Antibody variants against a MoaD/ThiS family protein

The antibody Fv covers a helix of the Paraflavitalea MoaD/ThiS family protein, the loop that follows it and two nearby strands, with a hydrophobic patch at one side. All structures and binding outcomes here are computed predictions, not measurements.

Target: MALTIRLFGQFAEMAGSHSLQVDQVADTDALRRRLETMFPVLQSIPYLVAVDKDIATGNTILQPTSVIALLPPYSGG

Starting design: VH: QVQLVQSGAEVKKPGASVKVSCKASGYTFTTYPIHWVRQAPGQGLEWMGYIFPGYGIIKYNEKFRGKATMTSDTSASTAYMELSSLRSDDTAVYYCARLTFDKDEGDYWGQGTTVTVSS VL: DIVMTQSPSTLSASVGDRVTITCKASQDIYNNLAWYQQKPGKAPKLLISDGDILQSGVPSRFSGSGSGTEFTLTISSLQPDDFATYFCQQLDHLPLTFGQGTKLEIK

H: and L: mark the binder's heavy and light chains, and unprefixed residues are the target's. Numbering is sequential along each chain, not by an antibody scheme. At the start, the heavy chain meets helix residues A12 to A15, the light chain meets strand residues R6, S19 and Q21, and they share the loop from G16 to H18. Each candidate is built on and compared with the reference, the best design so far.

1. Q: What do L:N32S and L:L91P do? A: They are strongly disfavored by the calculation. In the reference, L:N32 in CDR-L1 rests against H18, and L:L91 in CDR-L3 hydrogen-bonds to it backbone to backbone. The candidate yields no reliable complex. Proline lacks an amide hydrogen and may disrupt that pairing, although neither mutation is tested alone.

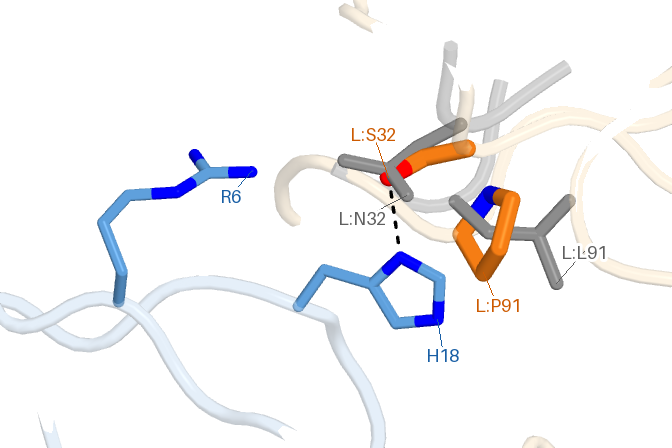
L:N32S and L:L91P beside R6 and H18, with old side chains gray, new ones orange and target residues blue. Here and below, any dashes link polar atoms that lie close in one sampled model; some don't hold up in repeat predictions, and the text doesn't count them.

2. Q: How do H:P33S and L:N32F fare? A: Predicted binding is improved. In CDR-H1, proline only leans on E13, whereas serine hydrogen-bonds to it through both backbone and side chain, supplying donors that suit a glutamate. L:F32 keeps the H18 contact and also reaches F8. Either mutation may be responsible, and both enter the reference.

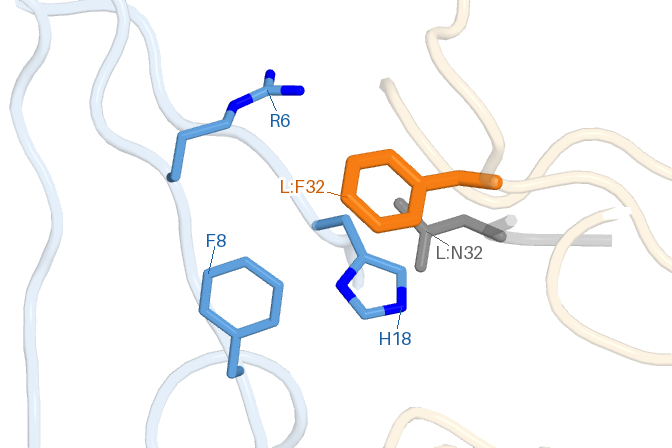
L:N32F with R6, F8 and H18.

3. Q: What follows from H:F101L with L:F32E? A: The candidate underperforms in silico. In CDR-H3, leucine still covers A12 and the target loop but loses the backbone hydrogen bond to G9. L:E32 exchanges F8 contact for a salt bridge to R6 and a hydrogen bond to H18. These polar gains may not repay the loss of two aromatic rings.

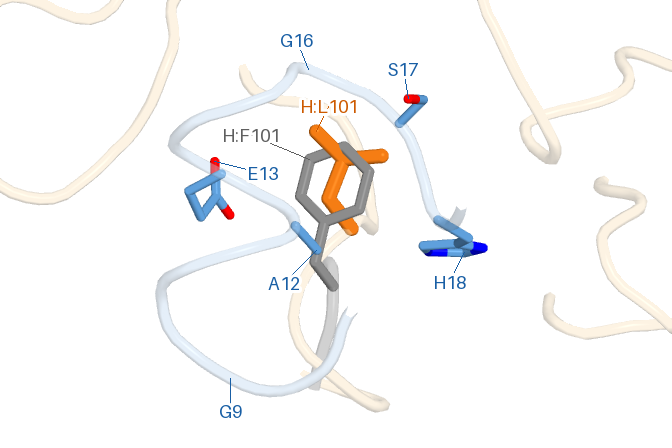
H:F101L among G9, A12, E13, G16, S17 and H18.

4. Q: And H:L99Y with H:F101T, both in CDR-H3? A: Predicted binding is greatly reduced. H:L99 only grazes E13, while H:F101 lies across A12 and the loop. The candidate cannot be placed with confidence, so its contacts are unknown. Threonine may be too small to replace the ring, and tyrosine may crowd its surroundings.

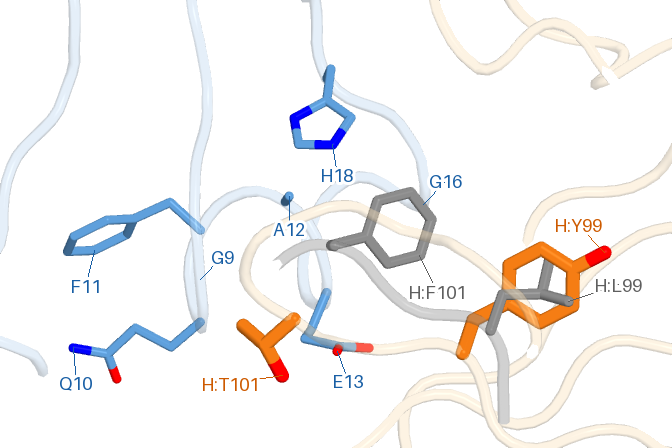
H:L99Y and H:F101T overlaid on the reference pose, near G9 to E13, G16 and H18.

5. Q: What is the effect of L:F32Y and L:L91D? A: The pair is predicted to be neutral. Tyrosine stays against H18 but leaves F8. Aspartate preserves the main-chain hydrogen bond to H18, which suggests that this bond does not need a leucine side chain. Neither mutation is kept.

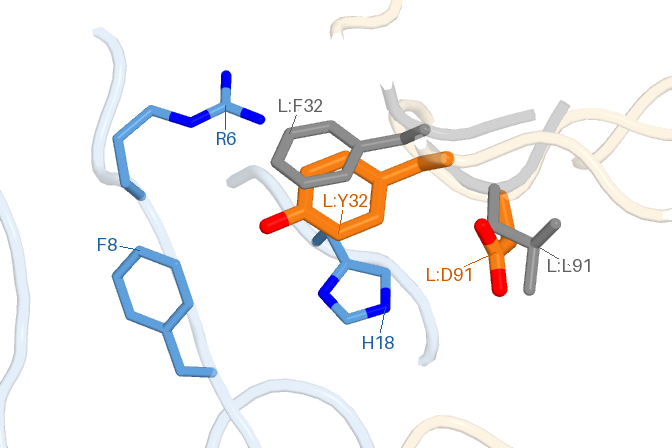
L:F32Y and L:L91D with R6, F8 and H18.

6. Q: How does H:Y50K with L:L91I compare? A: It is a far poorer predicted binder. H:Y50 in CDR-H2 covers M14, A15 and G16 and hydrogen-bonds to the backbone of the first two. Lysine retains only the M14 bond. Since isoleucine maintains the H18 pairing, losing tyrosine's broad face against the helix end is the likelier cause.

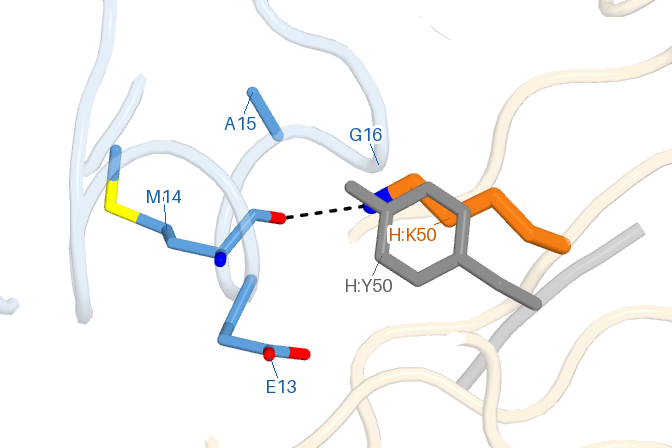
H:Y50K next to E13, M14, A15 and G16.

7. Q: What comes of L:Y30W and L:D92N? A: Predicted binding is essentially unchanged. The larger CDR-L1 ring touches T4 as well as R6. Asparagine gives up the R6 salt bridge, keeps the backbone bonds to H18 and S19, and adds a side-chain bond to S19. The bridge appears dispensable or compensated, and the reference stands.

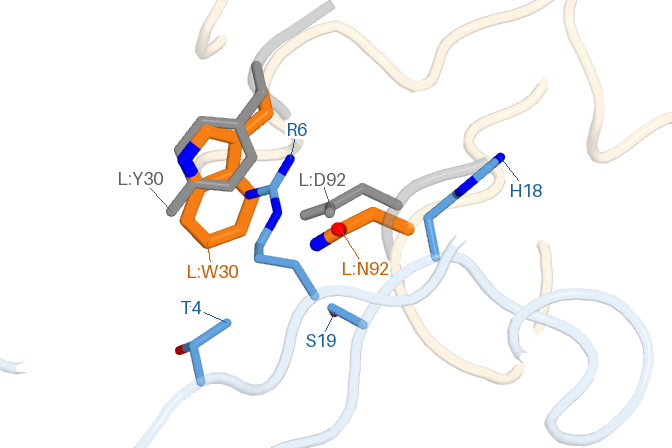
L:Y30W and L:D92N with T4, R6, H18 and S19.

8. Q: What about H:S33H with H:F101T? A: The calculation strongly disfavors them. Histidine bonds to the backbone of E13, M14 and G16 in place of serine's hold on E13. Threonine touches only G16 and H18, giving up G9, A12 and S17. Both candidates containing H:F101T fall far behind, which casts suspicion on it without isolating it.

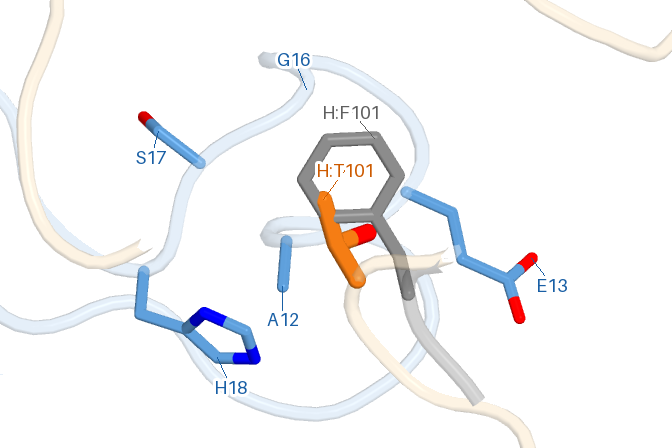
H:F101T near A12, E13 and G16 to H18, with the reference overlaid on the new pose.

9. Q: How do H:Y32L and H:H35Y, both in CDR-H1, perform? A: They underperform by a wide margin in silico. Leucine still contacts E13, but tyrosine hardly reaches G16, where histidine sat. L:D92 also loses its backbone bond to H18, so the bulkier H:Y35 might shift the fit across both chains.

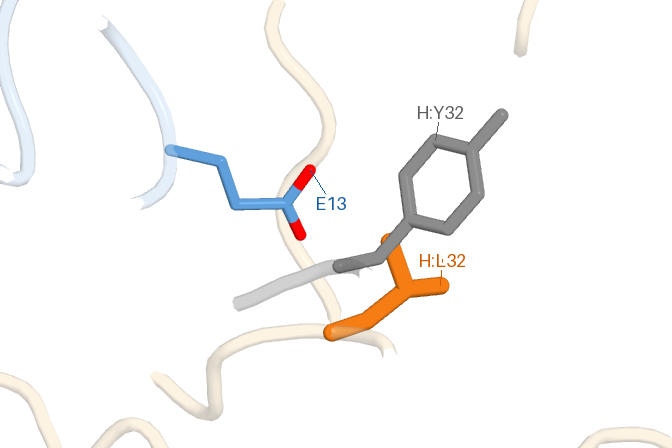
H:Y32L beside E13.

10. Q: What happens with H:Y55W and L:F32W? A: The calculation rates the candidate level with the reference, which stays. In CDR-H2, tryptophan extends the V41 contact to Q10, M14 and I45, while L:W32 holds H18 but loses F8. The effects may cancel, or both may be small.

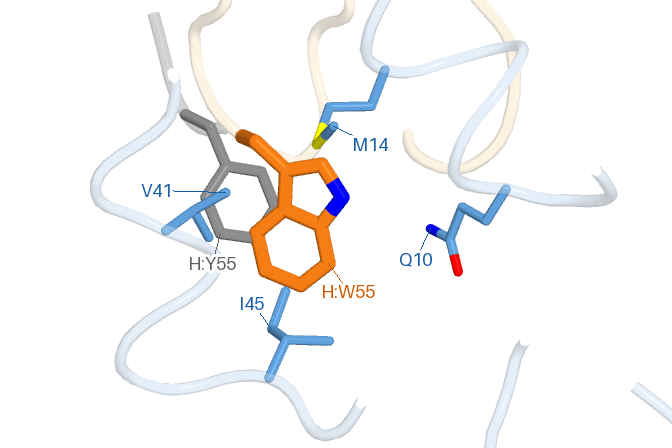
H:Y55W with Q10, M14, V41 and I45.

11. Q: Where do H:S33K and L:D92H lead? A: They are predicted to be highly deleterious. In the reference, serine bonds to E13 and aspartate to R6, H18 and S19, but no dependable pose emerges for the candidate. Lysine may be too long despite a charge that complements E13, and histidine may fit poorly beside R6.

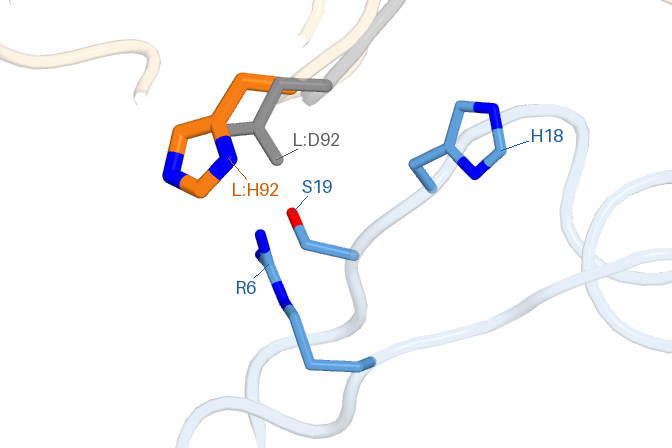
L:D92H overlaid on the reference pose, with R6, H18 and S19.

12. Q: What results from H:S33P with L:L94W? A: Predicted binding is sharply reduced. Restoring proline removes the hydrogen bonds to E13. In CDR-L3, where leucine touched G16 and S17, tryptophan bonds to the A15 and G16 backbone and reaches L20, yet L:D92 loses its H18 bond. The lost bonds plausibly outweigh the added contacts.

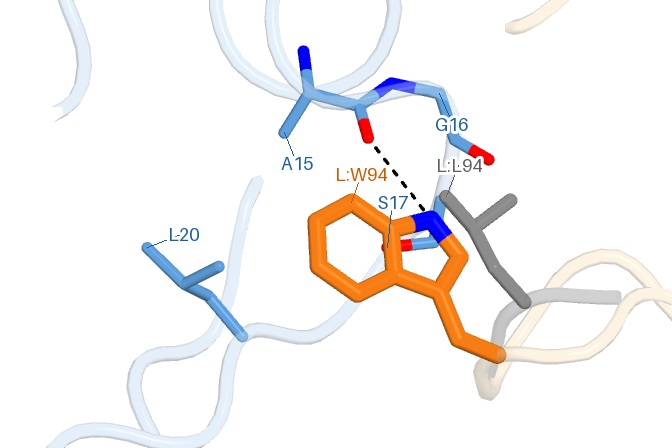
L:L94W among A15, G16, S17 and L20.

13. Q: How are H:F101R and L:L96Q rated? A: They make a much poorer predicted binder. Arginine forms a salt bridge with E13 and lies against G9 and Q10, leaving the loop that phenylalanine covered. In CDR-L3, glutamine replaces contact with S17 by a bond to the G16 backbone. Charge pairing seems a weak substitute for covering the loop.

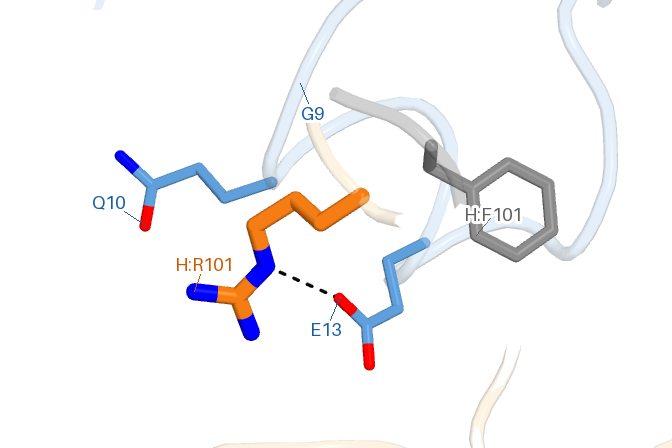
H:F101R near G9, Q10 and E13, with the reference overlaid on the new pose.

14. Q: What do H:F52Y and L:D92N change? A: Predicted binding stays about the same. In CDR-H2, either ring rests on E13 and M14. Asparagine again drops the R6 salt bridge while retaining the backbone bonds to H18 and S19, suggesting that charge is secondary here. Neither mutation is carried forward.

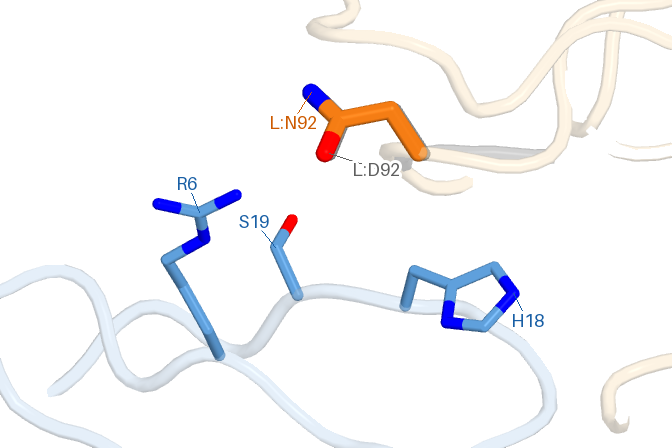
L:D92N with R6, H18 and S19.

15. Q: How does H:G54K with L:F32Y fare? A: It outperforms the reference in silico and replaces it. In CDR-H2, glycine has no consistent contact and lysine only brushes Q10, although neighboring H:Y55 now reaches I45. L:Y32 keeps H18 and loses F8. These small shifts do not clearly explain the gain.

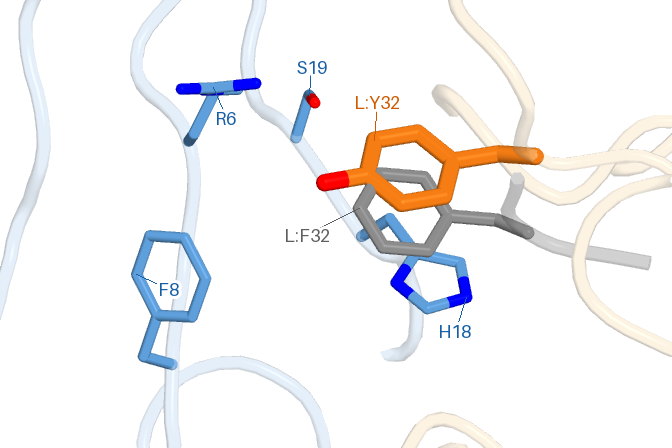
L:F32Y with R6, F8, H18 and S19.

16. Q: What do H:F52Y and L:Y32F do? A: The pair is disfavored by the calculation. The heavy-chain ring still meets E13 and M14, and the light-chain ring still meets H18, so the contacts offer little explanation. H:F52Y belongs to a neutral pair in candidate 14, which hints that tyrosine is preferable at L:32 in this background.

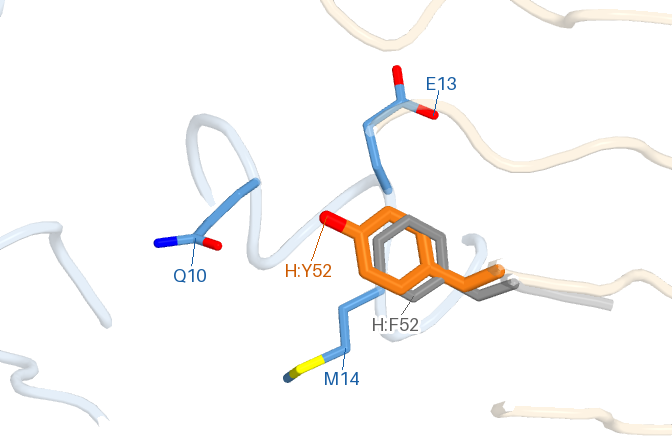
H:F52Y beside Q10, E13 and M14.

Candidate 15 is the best overall and a far better predicted binder than the start, from which it differs by H:P33S, H:G54K and L:N32Y.

Final design: VH: QVQLVQSGAEVKKPGASVKVSCKASGYTFTTYSIHWVRQAPGQGLEWMGYIFPKYGIIKYNEKFRGKATMTSDTSASTAYMELSSLRSDDTAVYYCARLTFDKDEGDYWGQGTTVTVSS VL: DIVMTQSPSTLSASVGDRVTITCKASQDIYNYLAWYQQKPGKAPKLLISDGDILQSGVPSRFSGSGSGTEFTLTISSLQPDDFATYFCQQLDHLPLTFGQGTKLEIK

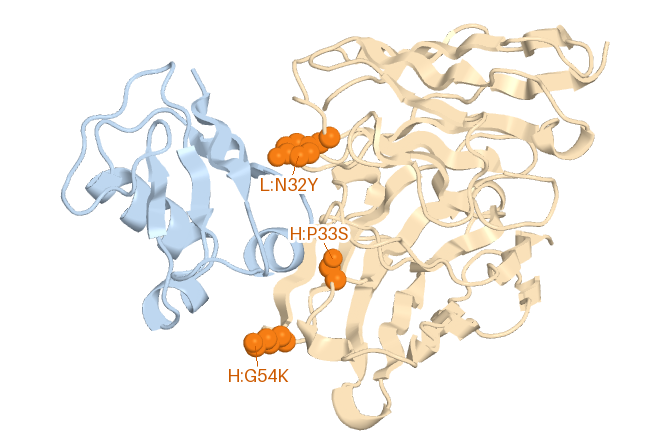
The final complex, with the target pale blue, the binder pale orange and side chains that differ from the start as orange spheres.

The predictions favor aromatic cover over the target's helix end and loop: tyrosine at H:50 against M14 to G16, and phenylalanine at H:101 across A12 and G16 to H18. They also favor a small hydrogen-bond donor, serine, at H:33 for E13, with H:Y32 and H:H35 retained nearby. On the light chain, the preferred arrangement is an aromatic ring at L:32 against H18 and intact backbone pairing of L:91 and L:92 with H18 and S19. Lysine at H:54 accompanies the best result, though its role is unclear.

Aromatic exchanges at L:30 and H:55, and asparagine at L:92, appear tolerated. The calculations argue against non-aromatic replacements at H:50 or H:101, proline at L:91, proline or large residues at H:33, and extra bulk at H:35 or L:94, even when these bring new polar contacts. Because the mutations come in pairs, each single-position preference remains an inference.